Reshaping a nanobody against the Nus factor SuhB

The starting design is a nanobody that rests all three of its binding loops on a mostly helical face of SuhB, a Nus factor from Gammaproteobacteria. Every structure and binding outcome here is a computer prediction, not a measurement.

Target sequence: MTEAQRESLCDLIRQAGAHAQALRDAGLQVDKKSRQDFVSQADLAVEQQIKGWLQAHFPQEGFLGEESGFAGDEQTVWVLDPVDGTTNFILGMDYWCISLARVCQGELTLGIIYAPDRDEFFFAGRGEGAYLNGQRLTLREPDPDAVVVGMGRSSRAPASDYAQAIATLLDAGLEYRRFGAGALMLAHVAAGQLHAYYEAHMNSWDALAGMLLIEEAGGKCNAFLANEGLRRGNLVLAGCASVQPRLAALLAK

Starting nanobody: QVQLVESGGGVVQPGRSLRLSCAASGFFKDMFLVGWYRQAPGKQRELVARIFVITGSTNYADSVKGRFTISRDNSKNTMYLQMNSLKPEDTAVYYCAAFDISDGGEFTLHWGQGTQVTVSS

Backbone model:
Amino acid sequence: MTEAQRESLCDLIRQAGAHAQALRDAGLQVDKKSRQDFVSQADLAVEQQIKGWLQAHFPQEGFLGEESGFAGDEQTVWVLDPVDGTTNFILGMDYWCISLARVCQGELTLGIIYAPDRDEFFFAGRGEGAYLNGQRLTLREPDPDAVVVGMGRSSRAPASDYAQAIATLLDAGLEYRRFGAGALMLAHVAAGQLHAYYEAHMNSWDALAGMLLIEEAGGKCNAFLANEGLRRGNLVLAGCASVQPRLAALLAK
Amino acid sequence: QVQLVESGGGVVQPGRSLRLSCAASGFFKDMFLVGWYRQAPGKQRELVARIFVITGSTNYADSVKGRFTISRDNSKNTMYLQMNSLKPEDTAVYYCAAFDISDGGEFTLHWGQGTQVTVSS
């Protein structure tokens, strides 16, 4: 991927985000009865815009999208969630994002998370570092008595398992947060606003970009791509280097 | 600047058909959303039919489903509303609308001047 292609991709993702915002706002402004339809169309439009650009520039590479599913080559694949945090987006909350990752020969090579309503553009390249709006991210280890863990609930697991995970964290003196957008919460771990993230199962289009951001910022992540994680999803257990193993001992048994 | 001009309105008897046209100075294929709205006397403007251009999806108001069809002809840069089985309740001013979003995310709503449709015996 050339530097010019990288810049063009980042510009496209910003444009797609702005288009999603405008479609949501048009639904509120012009046709309140159809707000859900405008939000659904924004989701599809973002995917079609980004997929179309990727197909034009990388016609031999595969695509895995939340909306359109898997197509093309499995050795080099782009993985997209066009709107992570759809409930937040529908409600008009600012905590949602676009999540894009690239996997090449089983290795996660690029991750982008863009939160348009927050003006937060996260970028990571393998061996290139992690960045928020061009500023390098470097994780600092938290006070062990002041750890905050981001959490998401997997629809694949019983609600009681999620409740037990919360109880386990609280009993160990850890705090938790649940903001309703797993990819953006992972990015906020990379930015140091949260110290770790746990979700019993995430799909690859929500997990991969944020996990690369955490690794390139100096954190630790579980081996998400193991056991066909690209297609099946996997556990997410990611965070600061001192926190991630502690969390694994508490939750993964 | 997009300018929209509606035509094809008129007075018709219940059960008859009309076809509305909307000509644009800009290209409908370059919009995010194009559609038809209507406003009856004393009522708020309401959706009739629209096309989400990027996705190709269409929406119709429940009151017109199965009777009205929205379409467009990109070669003529014209949008149409085919109105069949007209009812007195369809009496309204019909507006063409186009929604444009710039590369920077600025939203611009363009309305036509409207065309009167009157359904009466």

Numbering is sequential along each chain and follows no antibody scheme. In CDR1, Phe32 lies against the target's His19 and Leu23, and Leu33 against its Phe38. In CDR2, Arg50 and Phe52 also meet Phe38, while Ile54, Thr55 and Ser57 line the target helix from Gln41 to Gln49. CDR3 covers the target's Ala22, Ala26 and Val30 with Phe99, Ile101, Phe107 and Leu109. Each variant carries swaps in the nanobody and is compared with the working design, the best one so far.

What happens with leucine in place of Ile54, threonine in place of Ser57 and tyrosine in place of Phe99? Predicted affinity falls, and the swaps are dropped. Ile54 touches the target's Ala45 and Gln49, Ser57 hydrogen-bonds to its Gln41, and Phe99 meets its Val30. The variant has no reliable placement, so a cost from altered branching or a hydroxyl beside Val30 is only a guess.

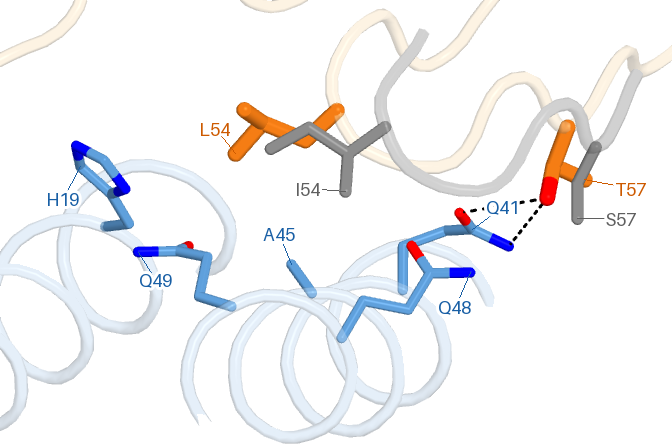
Leucine in place of Ile54 and threonine in place of Ser57 near target Gln41, Ala45 and Gln49, with old side chains gray, new ones orange and target residues blue. These views use one predicted model apiece and draw its polar contacts as dashes; only those that persist from model to model count as bonds in the text.

How about lysine in place of Arg50, methionine in place of Phe52 and glycine in place of Leu109? This variant scores below the starting design, which stays. Arg50 hydrogen-bonds to target Ser34 and forms a salt bridge with Asp37, Phe52 lies against Phe38 and Gln41, and Leu109 touches Val30. The new arrangement is uncertain, but losing two flat groups beside Phe38 and a whole side chain beside Val30 may thin the packing.

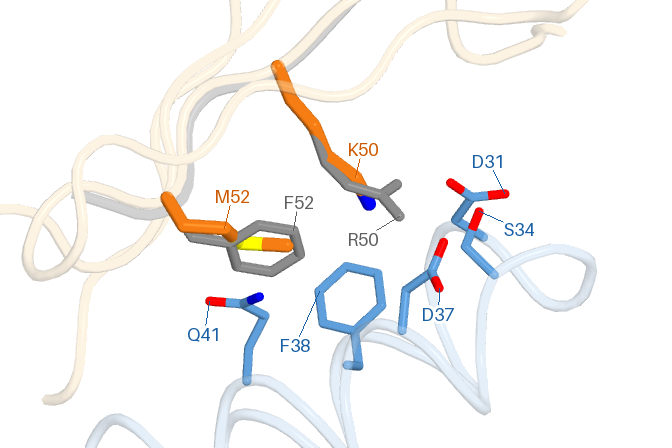
Methionine in place of Phe52 and lysine in place of Arg50, overlaid on the earlier pose near target Ser34, Asp37 and Phe38.

What comes of threonine in place of Ser57, alanine in place of Phe107 and glutamate in place of Leu109? The set is predicted to impair binding and is left behind. The original residues contact the target's Gln41, Ala26 and Val30, respectively, and their replacements cannot be located with confidence. A negative charge near nonpolar Val30 is one possible cost.

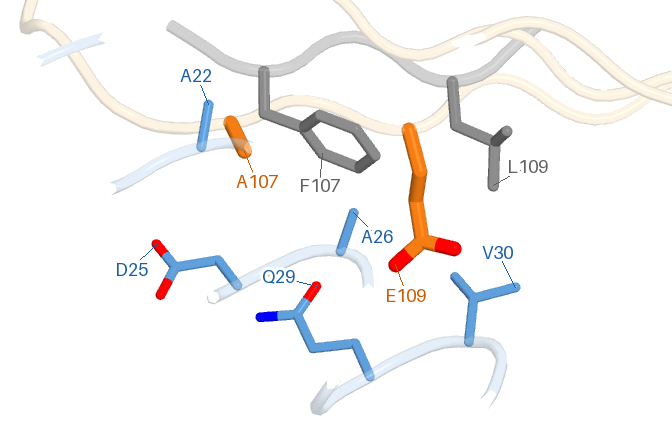
Alanine in place of Phe107 and glutamate in place of Leu109, near target Ala26, Gln29 and Val30.

And tyrosine in place of Leu33, lysine in place of Arg50 and valine in place of Thr55? The nanobody is predicted to bind worse, so nothing carries forward. Leu33 and Arg50 both touch target Phe38, and Thr55 hydrogen-bonds to Gln41. Changing two neighbours of Phe38 could disturb the fit around its ring, though no dependable structure shows this.

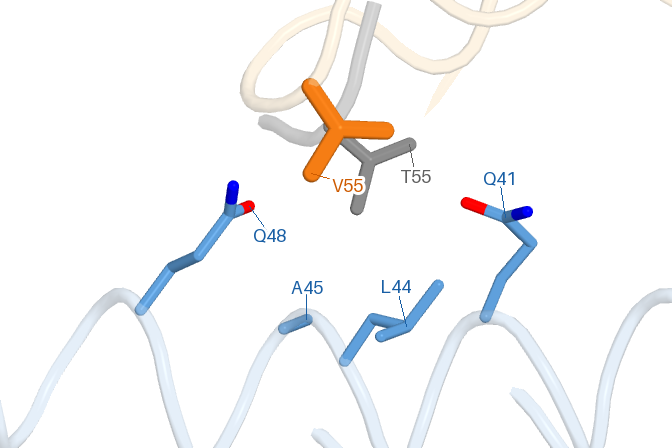
Valine in place of Thr55, overlaid on the earlier pose near target Gln41, Leu44 and Ala45.

What do lysine in place of Glu106 and alanine in place of Phe107 do? Predicted affinity rises sharply, and this becomes the working design. Where Phe107 rests on target Ala26, the small alanine sits against Ala22 and Asp25, and the nanobody's Phe32 trades target His19 for Ala26. Position 106 makes no lasting contact before or after. Less bulk may let the loop settle against the helix, and the charge reversal may suit acidic Asp25, but the two effects cannot be separated.

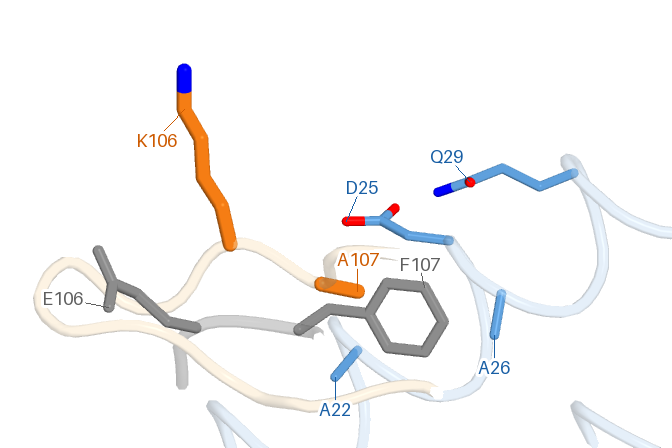
Alanine in place of Phe107 and lysine in place of Glu106, near target Ala22, Asp25 and Ala26.

How does the design fare with phenylalanine in place of Ile54 and threonine in place of Leu109? It scores far below the working design and is set aside. Ile54 now fits among the target's His19, Ala45 and Gln49, while Leu109 only grazes Gln29. With no trustworthy pose to inspect, crowding by the larger ring remains an inference.

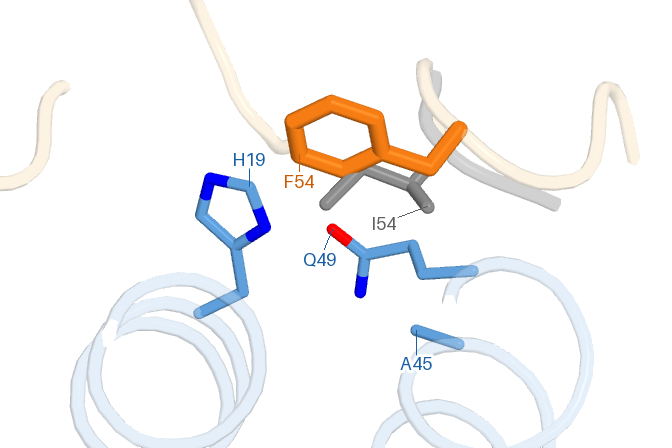
Phenylalanine in place of Ile54, overlaid on the earlier pose near target His19, Ala45 and Gln49.

What about tyrosine in place of Phe52 and leucine in place of Thr55? The pair is predicted to impair binding greatly, and neither is kept. Phe52 nestles among target Leu23, Phe38 and Gln41, while Thr55 bonds to Gln41 and touches Leu44, Ala45 and Gln48. Both swaps add bulk where room may be scarce, although the variant's contacts are unresolved.

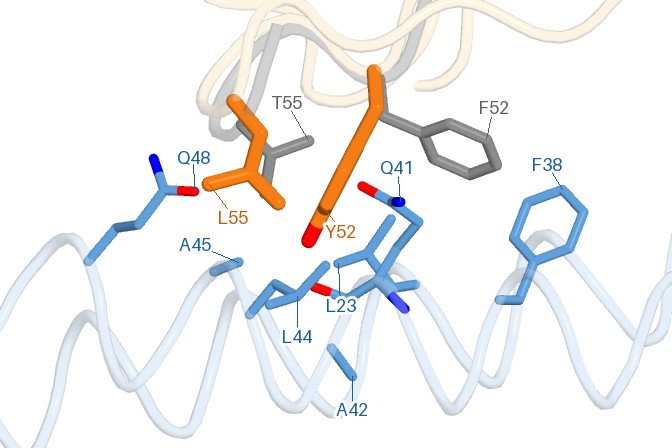
Leucine in place of Thr55 and tyrosine in place of Phe52, overlaid on the earlier pose near target Leu23, Phe38, Gln41 and Leu44.

What follows from serine in place of Phe52 and leucine in place of Phe99? Predicted affinity falls steeply, so both rings stay. Phe52 covers the target patch around Phe38, and Phe99 spans Ala26, Gln29 and Val30. No convincing complex emerges, plausibly because smaller side chains leave these surfaces poorly covered.

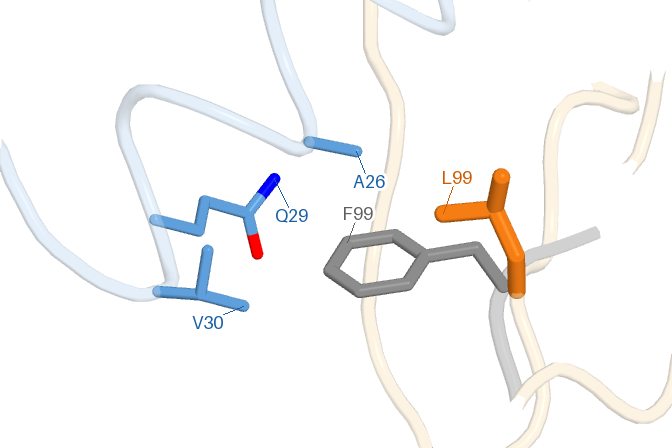
Leucine in place of Phe99, overlaid on the earlier pose near target Ala26, Gln29 and Val30.

How do valine in place of Leu33 and aspartate in place of Phe99 compare? This variant is predicted to bind far worse and is discarded. Its position on the target is unclear. Valine may fall short of target Phe38, which leucine reaches, and aspartate would bring a charge to the largely nonpolar patch under Phe99.

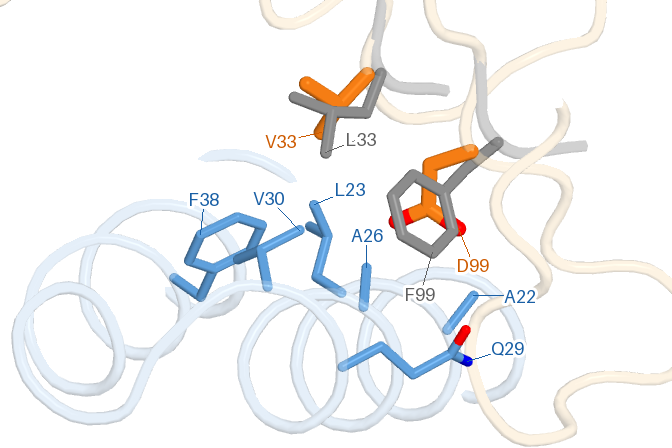
Aspartate in place of Phe99 and valine in place of Leu33, overlaid on the earlier pose near target Ala26, Val30 and Phe38.

What is the effect of alanine in place of Leu33, tyrosine in place of Thr55 and glutamine in place of Leu109? The result scores far below the working design, which stands. Alanine could lose the contact with target Phe38, and tyrosine could crowd the helix at Leu44 and Ala45, while Leu109 has little contact to lose. No firm pose is available to check these ideas.

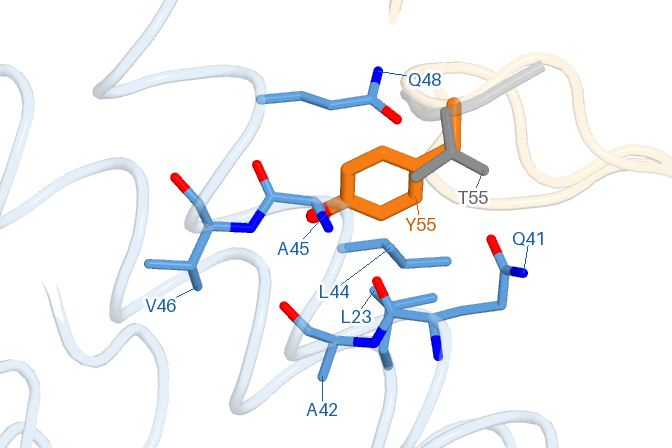
Tyrosine in place of Thr55, overlaid on the earlier pose near target Gln41, Leu44, Ala45 and Gln48.

And asparagine in place of Ile101 with tyrosine in place of Leu109? Binding is predicted to be much worse, and both swaps are dropped. Ile101 lies against target His19 and Ala22, whereas Leu109 just brushes Gln29. The new contacts are unknown, but burying a polar amide or accommodating a ring at the edge could be costly.

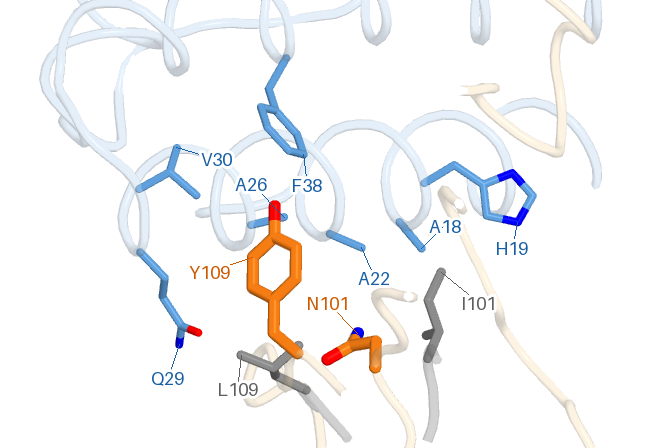
Tyrosine in place of Leu109 and asparagine in place of Ile101, near target His19, Ala22 and Gln29.

What happens with threonine in place of Phe28, valine in place of Thr55 and threonine in place of Ser57? Together they are predicted to improve binding, and all three enter the working design. Val55 gives up the hydrogen bond to target Gln41 and the contact with Gln48 but still touches Leu44 and Ala45. Thr57 preserves serine's bond to Gln41, position 28 has no stable contact either way, and the nanobody's Gly105 gains a backbone-to-backbone hydrogen bond with target Ala22. Valine, shaped like threonine but nonpolar, may suit the Leu44 surface. Val55 and Thr57 each appear in earlier losing variants, so a combined loss need not condemn every swap in it.

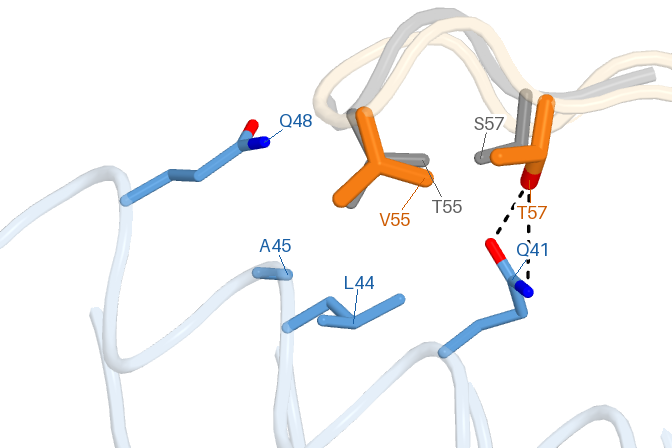
Valine in place of Thr55 and threonine in place of Ser57, near target Gln41, Leu44 and Ala45.

How about isoleucine in place of both Phe32 and Leu33? Predicted affinity rises, and the pair is carried forward. Ile32 keeps the contacts with target Ala22 and Leu23 but lets go of Ala26, while Ile33 holds Phe38 and adds Leu23. Elsewhere, Thr57 now leans on target Gln41 and Lys106 on Asp25. The compact, branched side chains may allow a closer fit around Leu23.

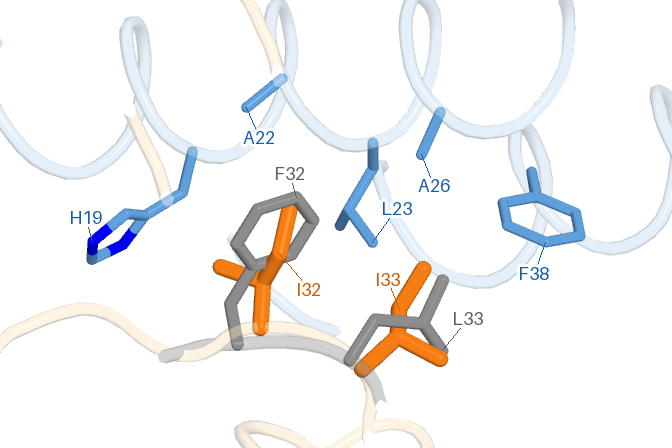
Isoleucine in place of Phe32 and Leu33, near target Ala22, Leu23 and Phe38.

What comes of aspartate in place of Phe52 and tyrosine in place of Gly105? The variant scores below the working design and is not adopted. The nanobody sits differently, with Asp52 hydrogen-bonding to target His19 and Tyr105 bonding to Asp11 while touching Arg14 and Gln15. These contacts apparently fail to replace the ring's packing against Leu23, Phe38 and Gln41 and the glycine's backbone bond to Ala22.

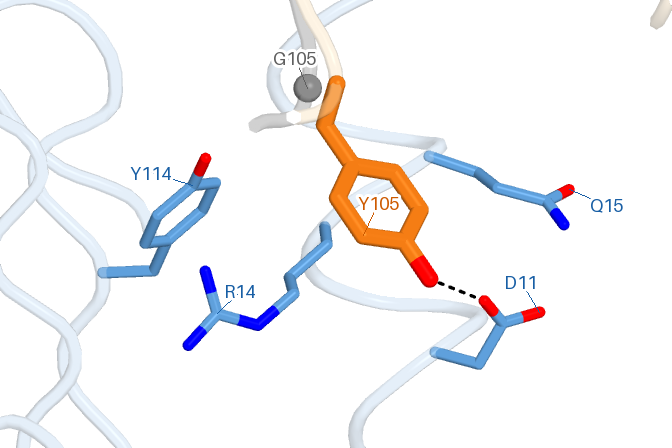
Tyrosine in place of Gly105, with the old binder overlaid on the new pose near target Asp11, Arg14 and Gln15.

The best design overall carries Thr28, Ile32, Ile33, Val55, Thr57, Lys106 and Ala107. It is predicted to bind far better than the start, with a confidently modelled interface.

Final nanobody: QVQLVESGGGVVQPGRSLRLSCAASGFTKDMIIVGWYRQAPGKQRELVARIFVIVGTTNYADSVKGRFTISRDNSKNTMYLQMNSLKPEDTAVYYCAAFDISDGGKATLHWGQGTQVTVSS

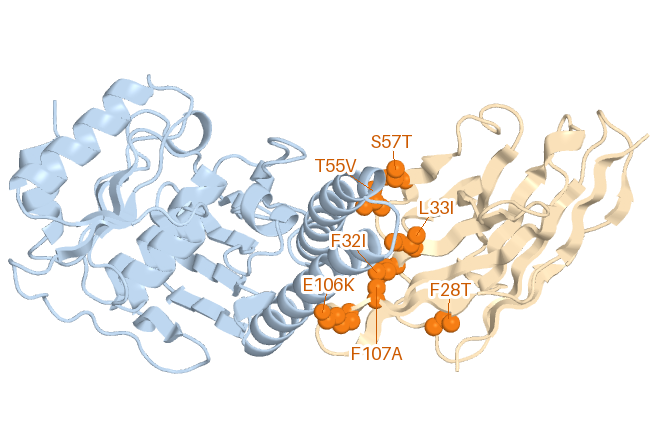
The whole final complex, with the target pale blue, the nanobody pale orange and side chains that differ from the start as orange spheres.

So what does SuhB want from a binder? The predictions favor a nonpolar core, with Ile32, Ile33 and Phe52 over the target's Leu23 and Phe38. Arg50 also rests on Phe38, though its starting salt bridge is absent from the final model. Along the helix bearing target Ala45, they favor modest branched residues, Ile54 and Val55, with a hydroxyl at 57 for target Gln41. In CDR3, they favor aromatic Phe99 over target Ala26 and Val30, aliphatic Ile101 beside His19, and small residues at 105 and 107, whose backbones bond to Ala22, Asp25 and Gln29. Between those two, Lys106 lies against Asp25.

Predicted affinity falls in variants with rings at 54, 55 or 105, polar residues at 99 or 101, lysine at 50, or any tested replacement of Phe52, Phe99 or Leu109. Because every variant combines swaps, these are patterns to avoid rather than verdicts on single residues.